Side-chain changes in an antibody Fv against BolA

The target is the bacterial DNA-binding transcriptional regulator BolA: MSEGTVAAEIRRRLEDAFAPQRLEIVDESERHRGHAGWREGGETHFSLLIVSAAFEGVSRIERQRRIHGLLADLLAGRVHALSVRALTPEEAARAGI

The starting Fv, numbered sequentially along each chain, is: VH: QVQLQQSGPRLVRPSQTLSLTCAISGDSVSTRGIFWSWIRQSPSRGLEWLGRTYYSGKWYNDYAVSVKSRITVNPDTSRNQFTLQLNSVTPEDTALYYCARFLDEQWSFDIWGQGTLVTVSS VL: QSALTQPASVSGSPGQSITISCTGTSSDIGPHMIVSWYQQHPDKAPKVLLYENSFRASGVSSRFSGSKSGNTASLTISGLQAEDQADYHCSSLLSLDRVVFGGGTKLTVL

Folding the sequences together gives this model.
């Protein structure tokens, strides 16, 4: 499935940093048409699900911090909003994911 | 038994800084896995998370986008407390302000202060 | 705008069971939402009831239970008592700088 340039860069960084067994990246920009941060061309609002063994032993809030840190320049630029679920494989299995 | 006790002025004039303090007993402001938060409540917006401070090897802050340009949340380890400063207030900042403890392991706000109603008016 | 939608009010009689819903109104929440529930009596601070969708906080009666199906979390109160009359709020931490609360549900016990 084709991704926009920003989504592809997000995928590359998260794959490099966390080697996730599951990574879902959703551009939700059209749901926000006409609201703050929306721009023509999309790629302003993203929802992420990432499952990685790299999160074992890492607090839930620290997972958030690491992901935001990796994407800081995008969040300072085109990406207006980000929603993140970051799970270990065991947590994902317990949640039926 | 952990308790949060709030203090601070209840009337603030527009354009001034709203300052509140949350004193912690039975826990430490620097305990890892615990995030010290400010939340406000108004009839028009309901409960609204404002920001947090926490210690994880160093001090971190996270702020809601809606107030990020005006807010500071600071720990005070010597007095075992944390503070809220909200600059350039308007009547829209009138609300009941709560401090609250967030537990990383439960992903929830398990202990709340008693609340401080702050009115912003001239 | 809140990412979590709750009914504005619900009512029930003593002894009945009632359920309060909390629905993610945006696909950016997804089906993986983790919800906590808070009870708030008039002029009191909120008190945590449930965390991680269904686990009861310490000291909370087993009359309070929670579940989640898809993008909807539910709080169920069985054996309704007069003391349960309060506001109920759901909440979720969506990202580092996004913590959201539902609009709240006023429960009236008749």

None of these binders has been made or tested, so all structures and binding effects are predictions.

The first trial combines heavy W107D in CDR-H3 with light L96W in CDR-L3. The original tryptophan rests on target R60 and I61, and the leucine on target I61, Q64, R65 and H68. The pair is computed to be strongly unfavorable, so the starting design remains the baseline. No reliable binding pose emerges. Lost packing at one site or crowding at the other could be responsible.

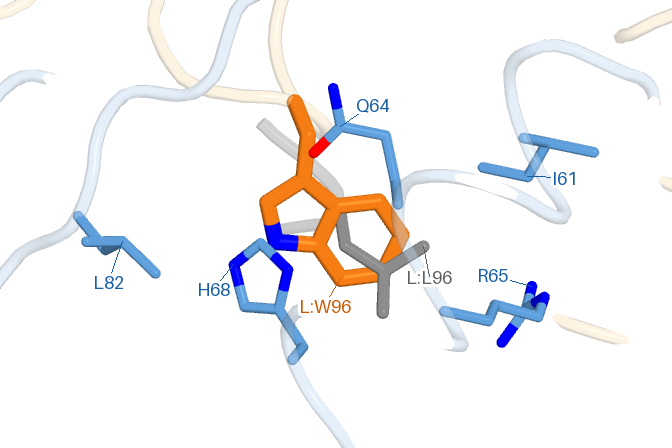
Light L96W, with the old side chain in gray, the new in orange, and target residues including I61, Q64, R65 and H68 in blue. In every panel, a dashed line is a polar contact in that particular model; a bond that most other predictions lack is treated as absent in the text.

Light S95W and D97G both lie in CDR-L3, where the serine grazes target Q64, H68 and L82 and the aspartate has no lasting contact. This trial is also computed to be strongly unfavorable. The binder cannot be placed with confidence, perhaps because tryptophan lacks room or glycine loosens the loop.

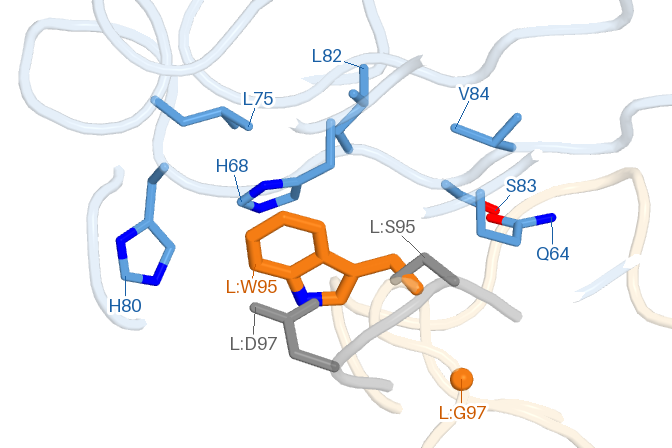
Light S95W and D97G near target Q64, H68 and L82.

Heavy Y54N replaces a CDR-H2 tyrosine that lies against target I61 and hydrogen-bonds to R65, while light S26G replaces a CDR-L1 serine brushing target R31. The computed effect is neutral, and neither change is kept. Asparagine preserves the hydrogen bond but loses the packing. New contacts, from light L93 to target I61 and light I29 to target R31, may compensate.

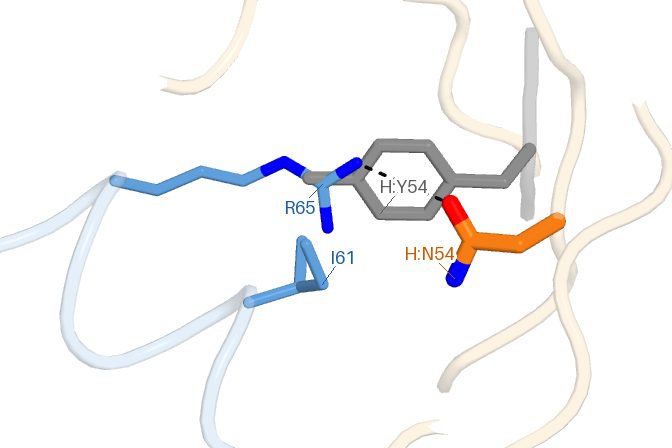
Heavy Y54N beside target I61 and R65.

Light D28N and E52Q turn two acids into amides. The CDR-L1 aspartate lightly touches target H32 and S83, and the CDR-L2 glutamate forms a salt bridge with target R60. Together the changes are computed to be unfavorable, and the pose is uncertain. Losing the attraction to R60 is a plausible cause, though neither change is tried alone.

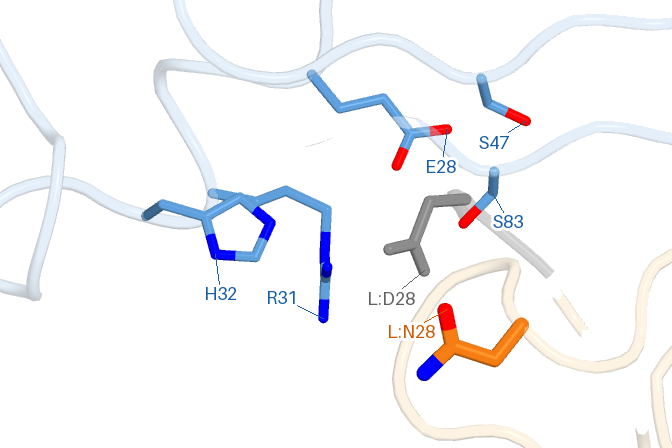
Light D28N laid onto the baseline pose, near target E28, R31, H32 and S83.

Light S26Y and D28Q alter CDR-L1 residues with faint contacts, the serine to target R31 and the aspartate to target H32 and S83. The result is computed to be neutral, leaving the baseline in place. Tyrosine settles against target H32 and H35 and hydrogen-bonds to the latter, while glutamine finds no steady partner. The gain and loss may cancel.

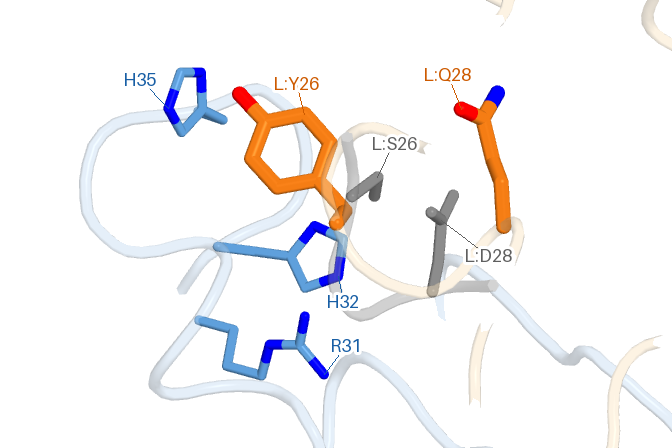
Light S26Y and D28Q near target R31, H32 and H35, with the old binder laid onto the new pose.

Next come heavy D104N and light S27D. The CDR-H3 aspartate sits against target S59 and R60 and hydrogen-bonds to the backbone of R60 and I61, while the CDR-L1 serine touches target E28. The combination is computed to be strongly unfavorable and yields no dependable pose. Asparagine may suit backbone NH groups less well than a carboxylate does, and the new aspartate may repel target E28.

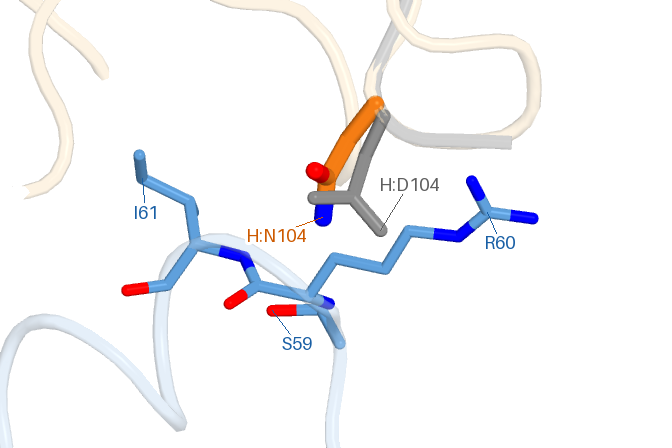
Heavy D104N laid onto the baseline pose, beside target S59, R60 and I61.

Heavy R52M in CDR-H2 removes an arginine that skims target I61, and light R98W in CDR-L3 removes one without a stable contact. Predicted binding is essentially unchanged, so both are set aside. The tryptophan reaches target I61, but heavy Y54 and light L96 lose their hold on it, suggesting a mere exchange of contacts.

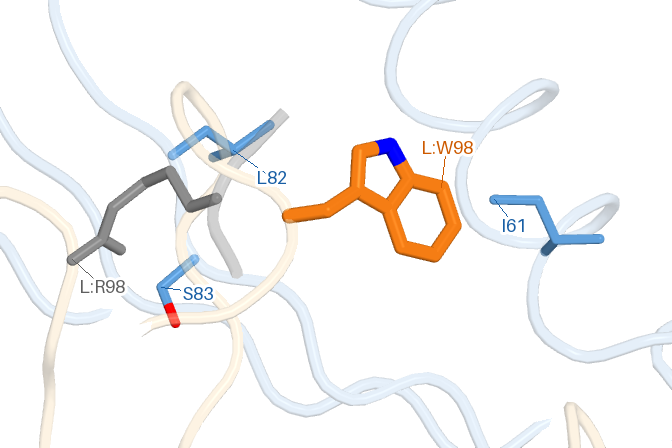
Light R98W with target I61, L82 and S83.

Heavy W107E replaces the tryptophan lying on target R60 and I61, and light L93W enlarges a CDR-L3 leucine that only just reaches I61. This pair is computed to be strongly favorable and becomes the baseline. Glutamate forms salt bridges with target R60 and R85. The new tryptophan covers target R60, I61 and Q64, and its backbone hydrogen-bonds to R85. Pairing the arginines' charge while supplying a broad ring from the light chain probably outweighs the losses, which include a salt bridge from heavy framework D62 to target R65.

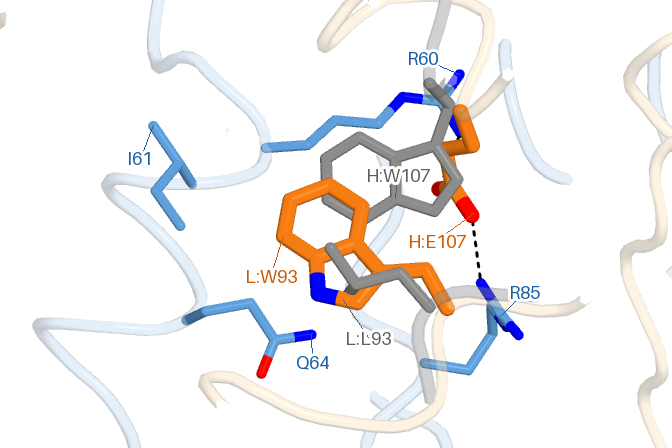
Heavy W107E and light L93W among target R60, I61, Q64 and R85.

Heavy F35L in CDR-H1 and light I29V in CDR-L1 shrink two hydrophobic residues, the first packed against target I61 and the second grazing target S83. The changes are computed to be favorable, and both join the baseline. Leucine still meets I61, and valine lightly touches S83 and R85. The backbones of heavy E105 and light L94 gain hydrogen bonds to target R60 and R85 respectively, although heavy E107 loses its bridge to R85. Smaller side chains may let the neighboring loops seat better.

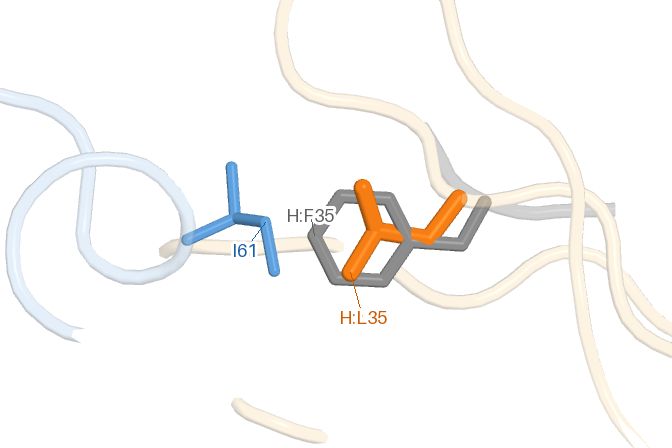
Heavy F35L beside target I61.

Heavy R32S changes a CDR-H1 arginine with no regular target partner, and heavy Y54D removes the ring resting on target I61. The computed outcome is neutral, and the baseline stands. Heavy D54 and D62 both form salt bridges with target R65. Lost packing and the approach of positively charged heavy R52 to that same arginine may offset them.

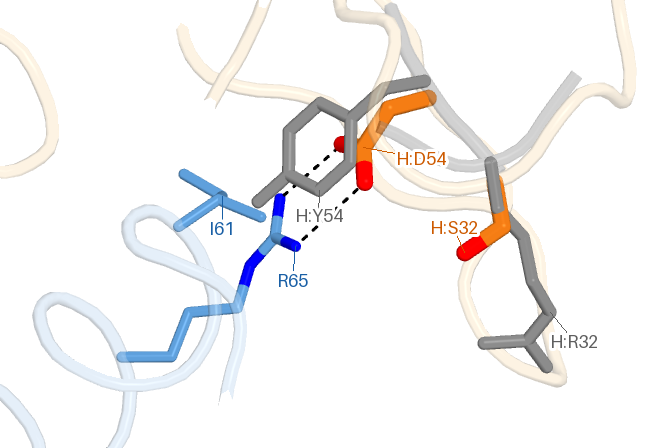
Heavy Y54D and R32S, shown with target I61 and R65.

Light V29Q is paired with light L94V. The CDR-L1 valine brushes target S83 and R85, while the CDR-L3 leucine uses its backbone to hydrogen-bond with target R85 and the backbone of V84. This trial too is computed to be neutral and is not carried forward. Light V94 keeps the V84 bond and packs against S83, perhaps making up for the missing R85 bond, while the glutamine scarcely reaches R85.

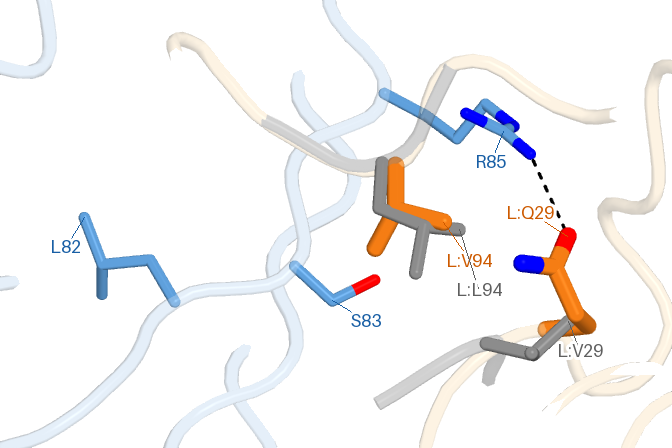
Light L94V and V29Q near target L82, S83 and R85.

Light L94Y changes the same backbone-bonded leucine, alongside light R98F, whose arginine now skims target L82. Here the effect is computed to be unfavorable. Tyrosine retains only the V84 bond, and phenylalanine makes no lasting contact. Heavy E107 regains its bridge to target R85, but heavy E105 loses its bond to R60. The preceding neutral trial loses the same hydrogen bonds, so these losses alone do not explain the decline.

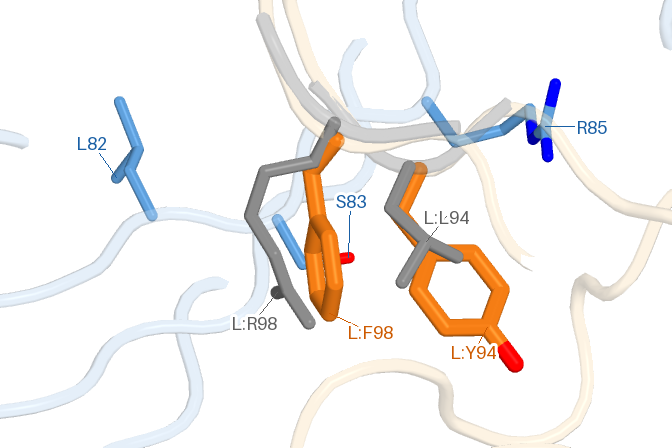
Light L94Y and R98F near target L82, S83 and R85.

Heavy Y54D again takes the tyrosine off target I61, now with heavy F102M at a CDR-H3 position lacking steady contact. Computed binding stays about level, and the baseline is retained. The two salt bridges to target R65 return, as does the nearby heavy R52, while methionine remains unengaged. Trading packing for charge here again seems to bring little.

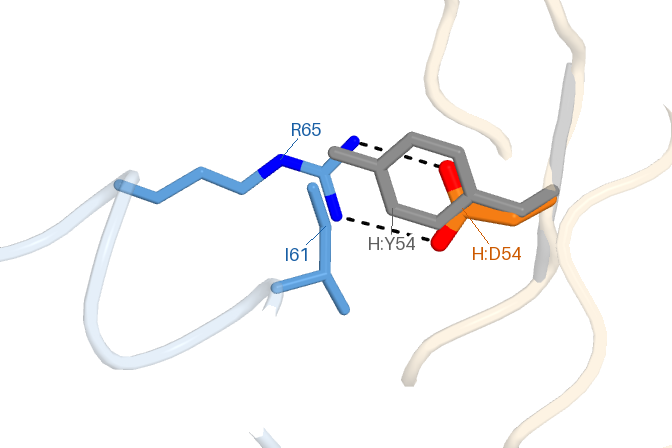
Heavy Y54D beside target I61 and R65.

Light W93I and L96I replace the tryptophan covering target R60, I61 and Q64 and the leucine lying along target Q64, R65 and H68. The pair is computed to be unfavorable. Light I96 keeps the leucine's contacts and adds I61, whereas light I93 holds only its backbone bond to target R85. The missing ring is therefore the likelier cause, though hydrogen bonds from light S27 and L94 also disappear.

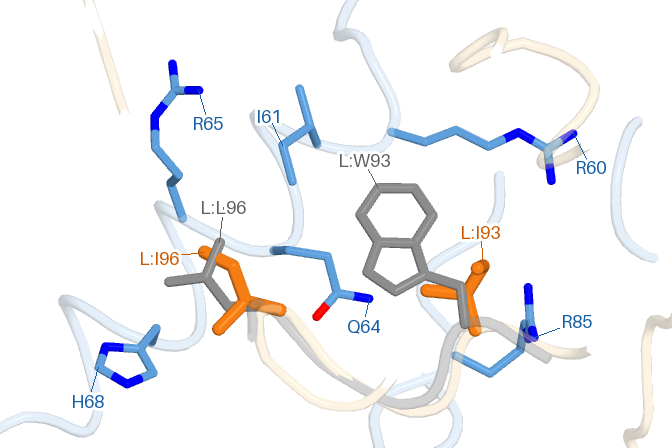
Light L96I and W93I with target R60, I61, Q64, R65 and H68.

Light W93Q and L96H put more polar side chains at those same packing positions. These changes are likewise computed to be unfavorable. Glutamine keeps just the backbone bond to target R85, and histidine rests only on target H68. Contacts gained elsewhere apparently cannot replace hydrophobic cover over this target helix.

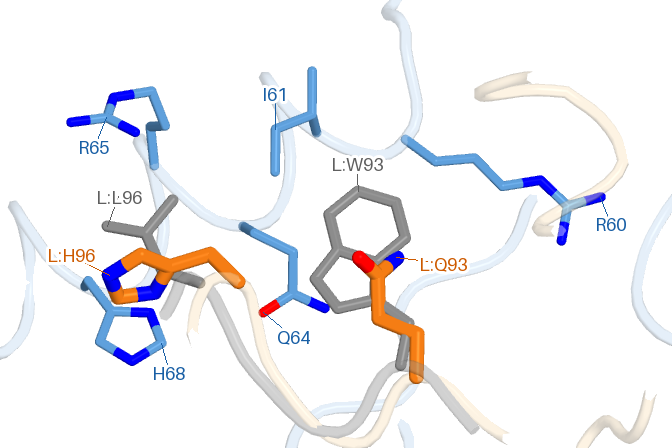
Light L96H and W93Q with target R60, I61, Q64, R65 and H68.

Heavy Y60R replaces a CDR-H2 tyrosine leaning on target R65. Light H32V replaces a CDR-L1 histidine that hydrogen-bonds to target E24 and touches L49 and I97. The outcome is computed to be unfavorable. The arginine still packs against R65 but brings like charges together, and valine contacts L49, R85 and I97 without the E24 bond. Either the repulsion or the lost bond could contribute.

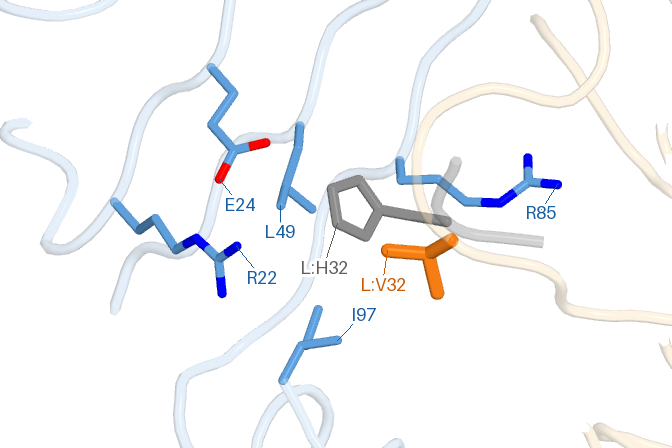
Light H32V among target E24, L49, R85 and I97.

The best design overall carries heavy F35L and W107E with light I29V and L93W, and is computed to be far more favorable than the start: VH: QVQLQQSGPRLVRPSQTLSLTCAISGDSVSTRGILWSWIRQSPSRGLEWLGRTYYSGKWYNDYAVSVKSRITVNPDTSRNQFTLQLNSVTPEDTALYYCARFLDEQESFDIWGQGTLVTVSS VL: QSALTQPASVSGSPGQSITISCTGTSSDVGPHMIVSWYQQHPDKAPKVLLYENSFRASGVSSRFSGSKSGNTASLTISGLQAEDQADYHCSSWLSLDRVVFGGGTKLTVL

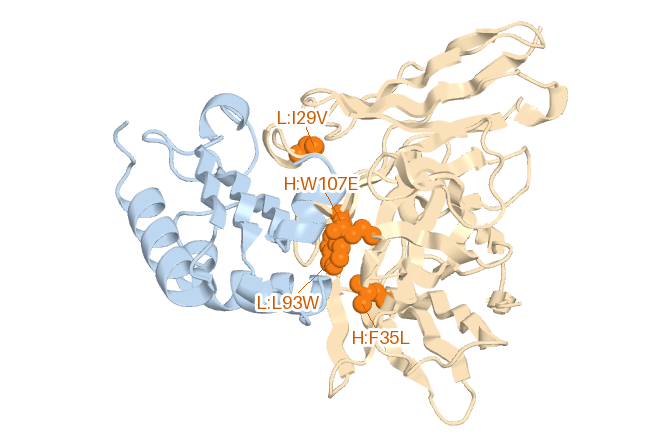
The final complex, with the target pale blue, the binder pale orange and side chains that differ from the start as orange spheres.

Against BolA, the predictions favor hydrophobic cover over the target helix from R60 to H68, with acids placed to meet R60. The cover comes from a large aromatic at light 93, aliphatic residues at light 96 and heavy 35, and tyrosine at heavy 60. Glutamates at heavy 107 and light 52 pair with target R60, and aspartate at heavy 104 bonds to its backbone. Along the target's strands, the preferred design has histidine at light 32 and a modest aliphatic residue at light 94, whose backbone bonds to target V84.

The predictions disfavor variants that neutralize those acids, strip the ring from light 93, put bulky aromatics at light 94 to 96, or add like charges beside target E28 or R65. Extra salt bridges to R65 bring no clear computed gain. Because every change is tried with a partner, each single-position preference remains an inference.